# Nanobody mutants against HypC

The target is the hydrogenase maturation protein HypC from Mycobacteriaceae.

Target sequence: MCLGIPGQVVHMLEGYGDQLALVDVAGEHRKVNVGMLPEETFAPGDWVIIHMGFVVEKTDKAGADAAMEGLELMGRGRDIELSP

Starting nanobody, numbered sequentially along the chain: QVKLQESGGGLVQPGESLTLSCAVSVRITDNMVLGWYRQAPGKQREMVASIVDDDSIVYLDSVKGRFTVSRDNTKNTVKLQMNSLKPEDTAIYYCNAVLEYDLDLPSYWGQGTQVTVSS

All structures and binding effects described here are computed, not measured.

## V33I/V58I

Problem: Is predicted binding worse or better with nanobody replacements V33I/V58I than with the starting baseline?

Solution: Better, and this mutant becomes the baseline. In CDR1, V33 rests on target L22, whereas I33 grazes target V10, H11, L22 and H29. In CDR2, I58 keeps valine's contacts with target P44 and G45. Framework Y37 trades target H29 for packing against D24 and A26, and framework Q44 reaches target M68, though M47 leaves target V10. Slightly larger hydrophobic side chains may fill the interface better, but neither can be credited alone.

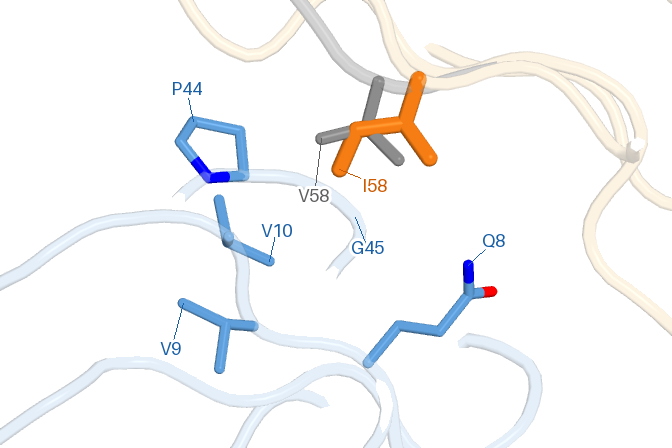
V58I near target V10, P44 and G45, with the old side chain gray, the new one orange and target residues blue. Each close-up shows one of several predicted models, with close polar atoms joined by dashes; only those that persist from model to model count as bonds in the text.

## N96D/L105F

Problem: In which direction does N96D/L105F move predicted binding?

Solution: Sharply downward, with no reliable placement on the target. In the baseline's CDR3, N96 brushes target G27 and H29, and L105 lies against target L22 and K31. Aspartate may be repelled by nearby acidic target residues, or phenylalanine may not fit leucine's space.

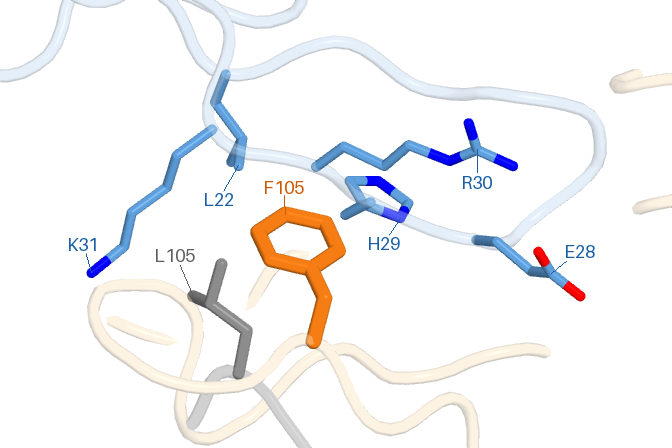
L105F overlaid on the baseline pose, near target L22, H29 and K31.

## I58V/D104L

Problem: Rank I58V/D104L against the baseline: which is predicted to bind more strongly?

Solution: The baseline; the mutant's binding mode is uncertain. Valine shortens the side chain covering target P44 and G45. D104 in CDR3 has no stable target partner, so contacts cannot explain any cost of replacing it.

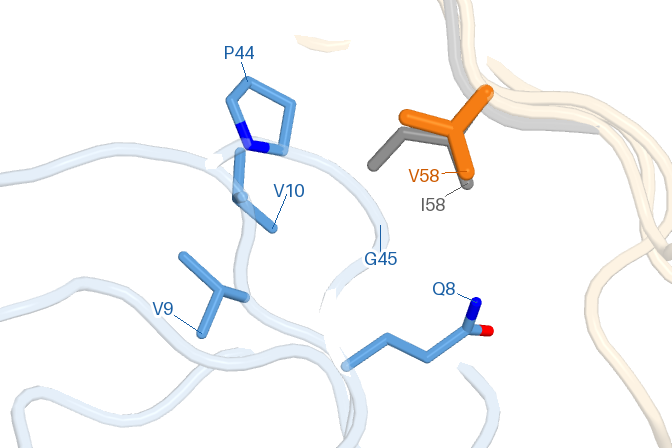
I58V overlaid on the baseline pose, near target P44 and G45.

## V52L/I58T

Problem: Is V52L/I58T a poorer predicted binder than the baseline?

Solution: Yes, much poorer, and it finds no dependable pose. Both CDR2 positions make nonpolar contacts in the baseline, V52 with target V10 and I58 with target P44 and G45. Leucine may crowd the first site, while threonine brings a hydroxyl to the second.

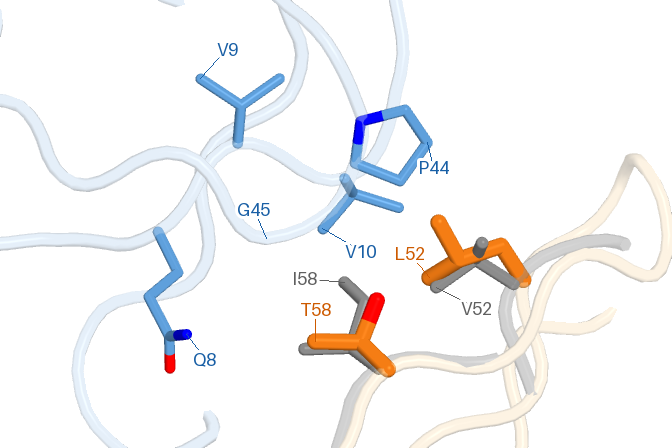
V52L/I58T overlaid on the baseline pose, near target V10, P44 and G45.

## S56K/I58T

Problem: Could S56K/I58T weaken the modelled interaction?

Solution: Yes, it likely weakens it greatly, leaving the pose unresolved. Baseline S56 in CDR2 joins I58 against target P44. Proline offers no charge to complement lysine, and threonine again reduces the hydrophobic surface, so either could be responsible.

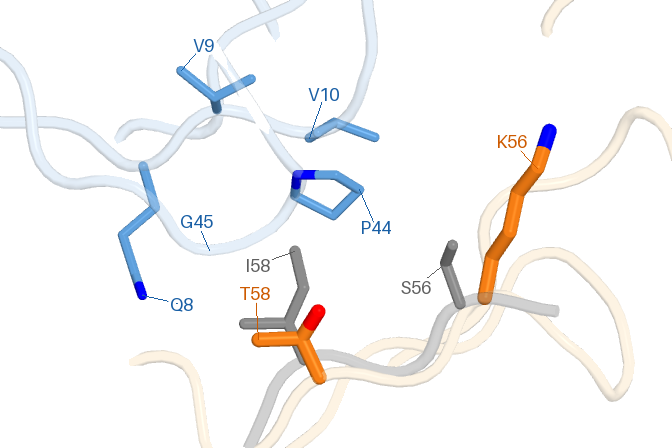
S56K/I58T overlaid on the baseline pose, near target P44 and G45.

## Y101R/L103E

Problem: Is predicted binding worse or better with Y101R/L103E?

Solution: Better, so these CDR3 replacements enter the baseline. Y101 has no lasting target contact, and R101 only skims target K31. The backbone hydrogen bond to target K31 passes from L103 to nanobody D102, leaving E103 unengaged. These small changes hardly explain the gain, though charged side chains may suit exposed loop positions.

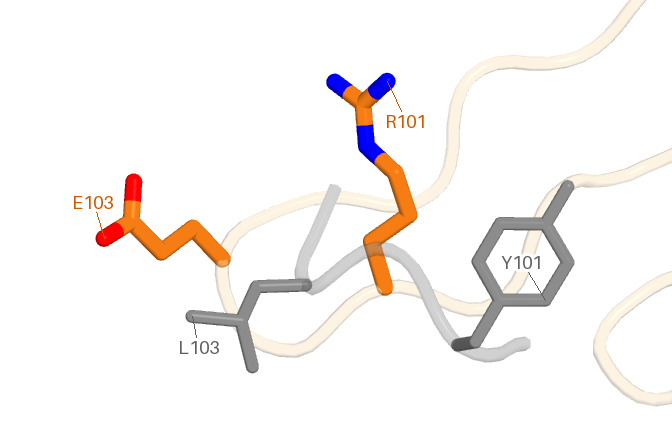
Y101R/L103E, with no target residue near enough to be drawn.

## N96S/E103S

Problem: In which direction does N96S/E103S move predicted binding?

Solution: Upward, and this mutant becomes the baseline. S96 gives up asparagine's faint contact with target G27 and H29, while S103, unlike glutamate, lightly touches target L22 and H29.

The nanobody also shifts. I33 settles against target H29, framework E46 forms a salt bridge with target K61, and the R101 backbone hydrogen-bonds to target H11. Lost are the bonds from E100 to target H11 and D102 to target K31, and L105's packing against target L22. The small serines may help by permitting this rearrangement.

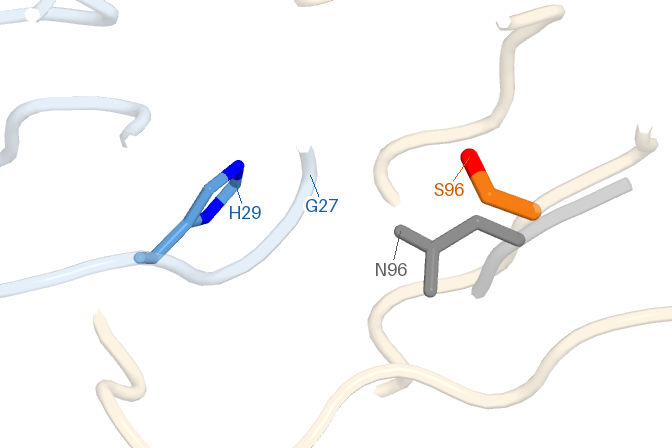
N96S near target G27 and H29.

## D102T/S107R

Problem: Rank D102T/S107R against the baseline: which is predicted to bind more strongly?

Solution: The baseline, by far; the mutant has no trustworthy pose. In CDR3, D102 lies against target L13, and S107 hydrogen-bonds to target E28 and the G27 backbone. Arginine could pair with glutamate in principle, but is probably too long to reproduce serine's close bonds. Threonine's branching may also disturb the loop.

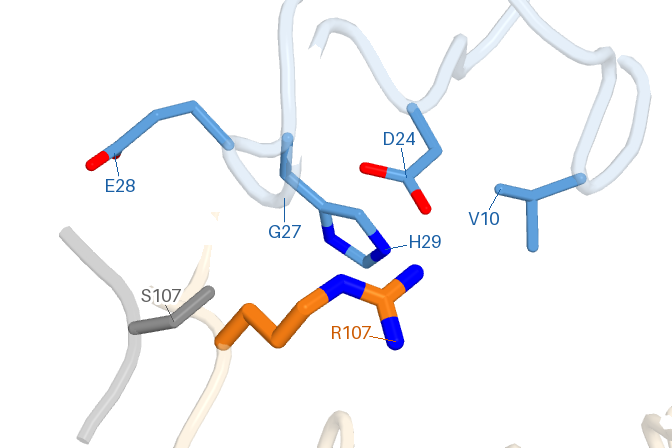
S107R near target D24, G27, E28 and H29.

## I58L/S107D

Problem: Is I58L/S107D a poorer predicted binder than the baseline?

Solution: Yes, far poorer, without a settled binding mode. Leucine keeps the hydrophobicity facing target P44 and G45 but changes its shape. Aspartate puts a negative charge where S107 bonds to target E28 and the G27 backbone, making repulsion plausible.

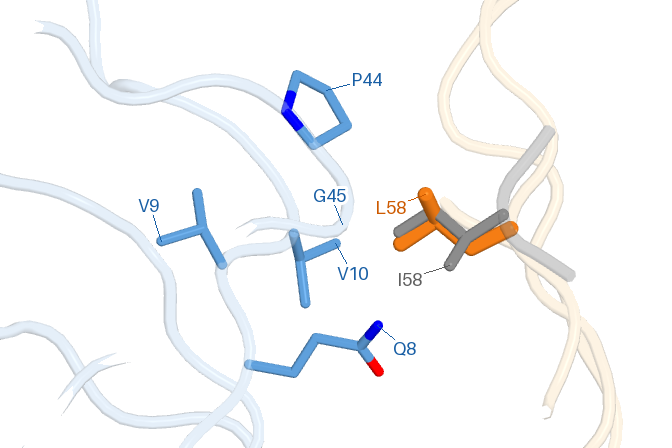
I58L near target V10, P44 and G45.

## I33T/D102L

Problem: Could I33T/D102L weaken the modelled interaction?

Solution: Yes, probably severely, and no convincing complex emerges. Threonine offers less nonpolar surface than I33 presents to target H29. Leucine might seem a natural partner for target L13, but D102 may also help shape CDR3.

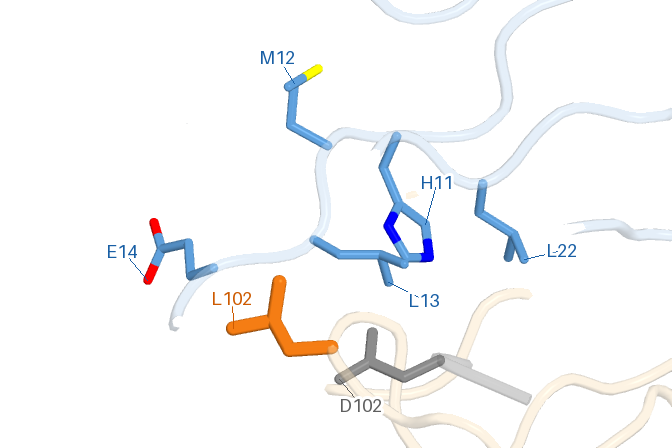
D102L near target H11, L13 and E14.

## I58V/D104E

Problem: Is predicted binding worse or better with I58V/D104E?

Solution: Much worse. V58 still meets target P44 and G45. D104 by now rests against target R30 and K31, and E104 keeps both contacts while adding a hydrogen bond to the K31 backbone. However, S107 loses a hydrogen bond to target E28, and Y37 leaves target A26. These losses may outweigh the local gain.

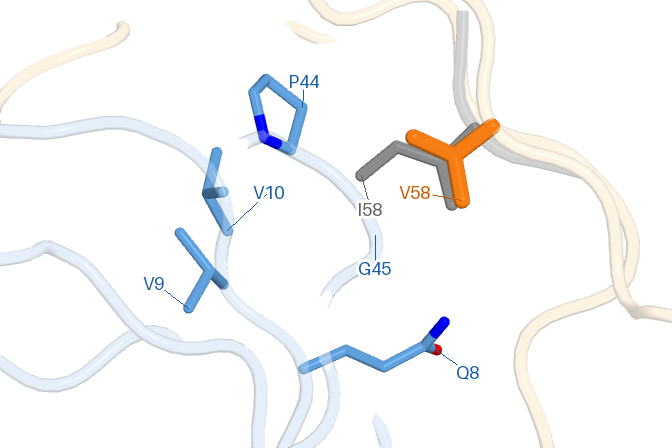
I58V near target V10, P44 and G45.

## R101V/S107H

Problem: In which direction does R101V/S107H move predicted binding?

Solution: Steeply downward. V101 contacts target H11 without R101's backbone hydrogen bond. H107 keeps the bond to target G27 but exchanges E28 for H29. The pose shifts, separating E46 from target K61, Y37 from target A26, and V98 in CDR3 from target H29. The new contacts appear to be poor compensation.

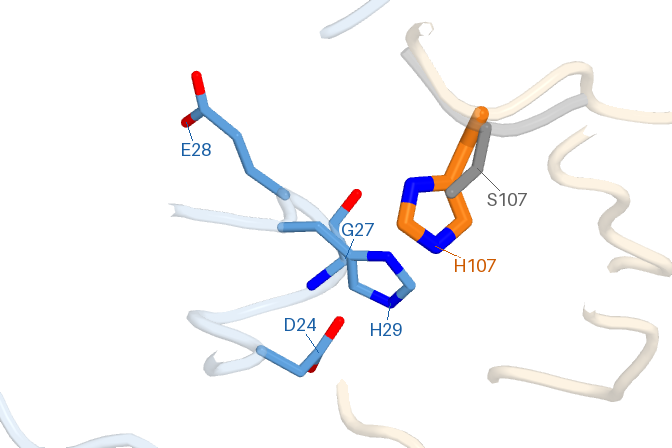
S107H near target G27, E28 and H29.

## S56R/D102W

Problem: Rank S56R/D102W against the baseline: which is predicted to bind more strongly?

Solution: The baseline, by a wide margin; the mutant cannot be placed reliably. S56 only grazes target P44, and D102 sits against target L13. Both replacements add considerable bulk, which one or both sites may be unable to accommodate.

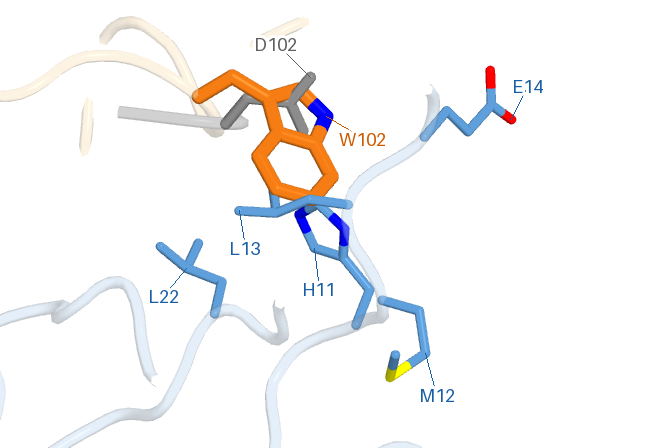
D102W overlaid on the baseline pose, near target H11, L13 and E14.

## S56G/R101G

Problem: Is S56G/R101G a poorer predicted binder than the baseline?

Solution: Yes, much poorer. The light touch on target P44 and the backbone bond to target H11 both disappear. In the shifted pose, E100 regains target H11, but E46 loses target K61, D102 loses target L13 and D104 loses target K31. Glycine can still make backbone bonds, so extra loop flexibility is a possible cause.

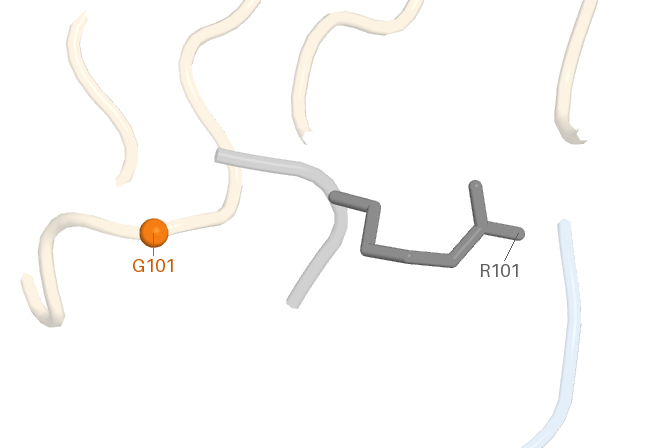
R101G with the baseline nanobody overlaid on the new pose and no target residue near enough to be drawn.

## V52Y/S107G

Problem: Could V52Y/S107G weaken the modelled interaction?

Solution: Yes, it likely weakens it drastically, and the pose becomes uncertain. Tyrosine may be too large where V52 meets target V10. Glycine removes the S107 hydroxyl from the hydrogen-bond network at target G27 and E28.

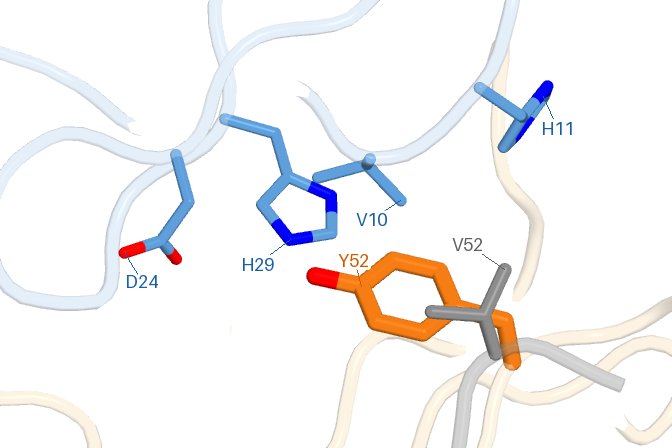
V52Y overlaid on the baseline pose, near target V10, H11 and D24.

## D102N/P106Q

Problem: Is predicted binding worse or better with D102N/P106Q?

Solution: Far worse, with no well-defined pose. Asparagine keeps the size of D102 beside target L13 but removes its charge. P106 makes only glancing contact with target E28, yet its ring may hold CDR3 in shape next to S107.

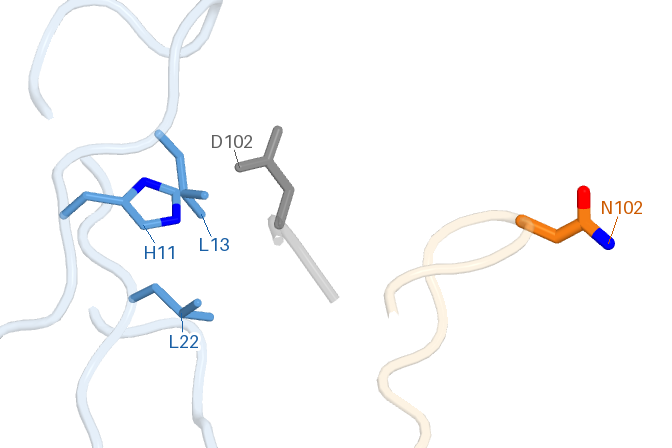
D102N overlaid on the baseline pose, near target H11, L13 and L22.

## I58W/S103F

Problem: In which direction does I58W/S103F move predicted binding?

Solution: Strongly downward. W58 retains target P44 and G45 and adds a hydrogen bond to the P44 backbone. F103 swaps serine's light contacts for packing against target L20 and K31 and a backbone bond to K31. But the nanobody moves: I33 leaves target H29, and Y37 loses target A26 and its bond to D24. The large rings seem to gain contacts at the expense of overall fit.

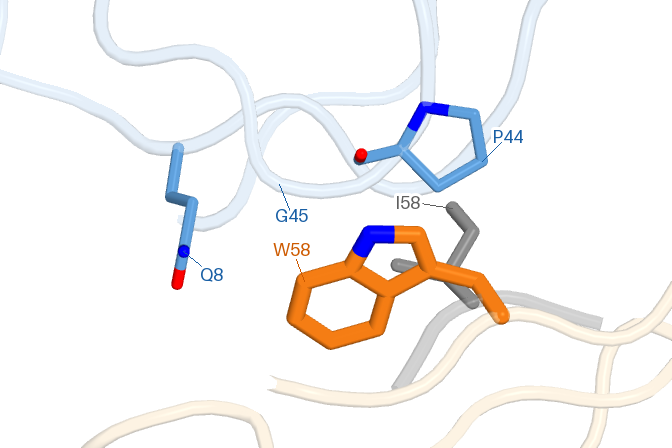
I58W near target Q8, P44 and G45, with the baseline nanobody overlaid on the new pose.

## D53G/R101V

Problem: Rank D53G/R101V against the baseline: which is predicted to bind more strongly?

Solution: The baseline, by a large margin. Neither D53 nor G53 in CDR2 holds a target contact. V101 again replaces the backbone bond to target H11 with packing. I33 and I58 reach target V10, but V52 leaves it, and the E46 salt bridge and Y37's contact with target A26 vanish. The recurring pattern suggests that R101 supports the pose, though G53 may contribute to the loss.

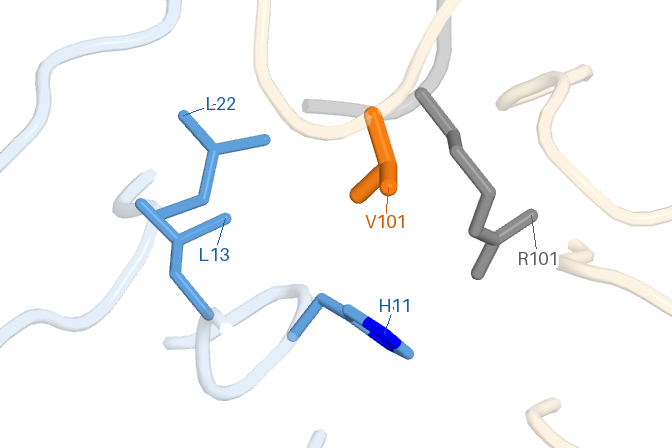
R101V near target H11, L13 and L22.

## D102N/S103L

Problem: Is D102N/S103L a poorer predicted binder than the baseline?

Solution: Yes, far poorer. N102 moves from target L13 to E14, bonding to its backbone, and L103 loses serine's touch on target L22 and H29. E46, Y37 and V98 again lose target K61, A26 and H29, respectively. A reshaped CDR3 may be unsettling the wider interface.

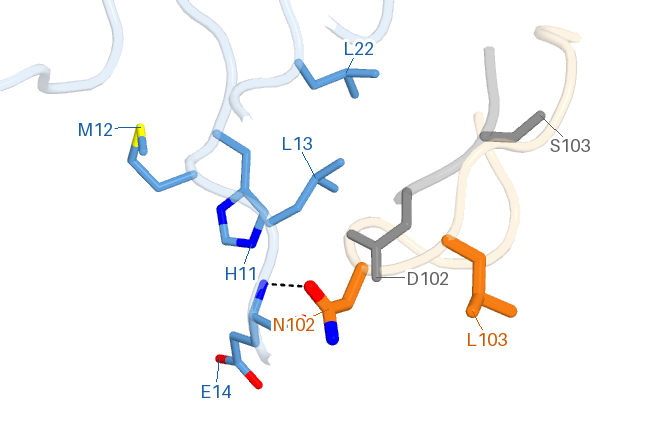
D102N/S103L near target H11, L13, E14 and L22.

## What HypC wants from a binder

The best design carries V33I/V58I/N96S/Y101R/L103S and is predicted to bind far better than the start, with a confidently modelled interface.

Final sequence: QVKLQESGGGLVQPGESLTLSCAVSVRITDNMILGWYRQAPGKQREMVASIVDDDSIIYLDSVKGRFTVSRDNTKNTVKLQMNSLKPEDTAIYYCSAVLERDSDLPSYWGQGTQVTVSS

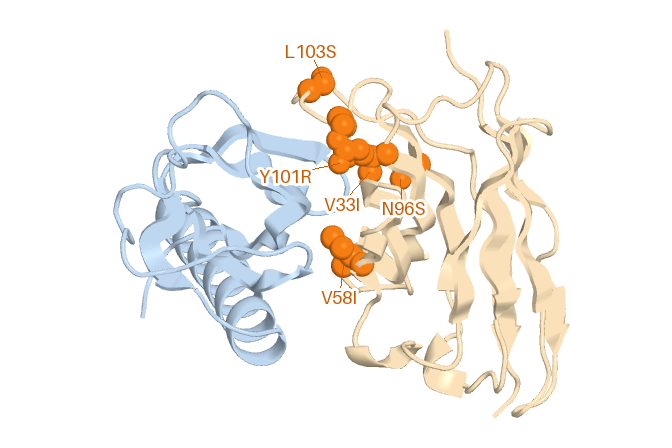
The final complex, with the target pale blue, the nanobody pale orange and side chains that differ from the start as orange spheres.

Because replacements come in pairs, individual preferences are inferences. The predictions favor medium-sized hydrophobic side chains on the nanobody: I33 and V98 against target H29, V52 against target V10, and I58 against target P44 and G45.

They also favor a polar network around target residues 24 to 28. Nanobody Y37 bonds to target D24, R45 to the target A26 backbone, S107 to target G27 and E28, and W109 to target E28. The framework also engages the target's helical residues, with E46 pairing with K61 and Q44 meeting M68 and E72.

In CDR3, the favored arrangement has small serines at 96 and 103, R101 with its backbone bonded to target H11, D102 against target L13, and D104 beside target R30 and K31.

The predictions disfavor added bulk at nanobody positions 52, 56 and 103, and every tested departure from I58, R101, D102 or S107. Extra local contacts are not enough when Y37 packing, the S107 bonds or the E46 salt bridge are lost along the way.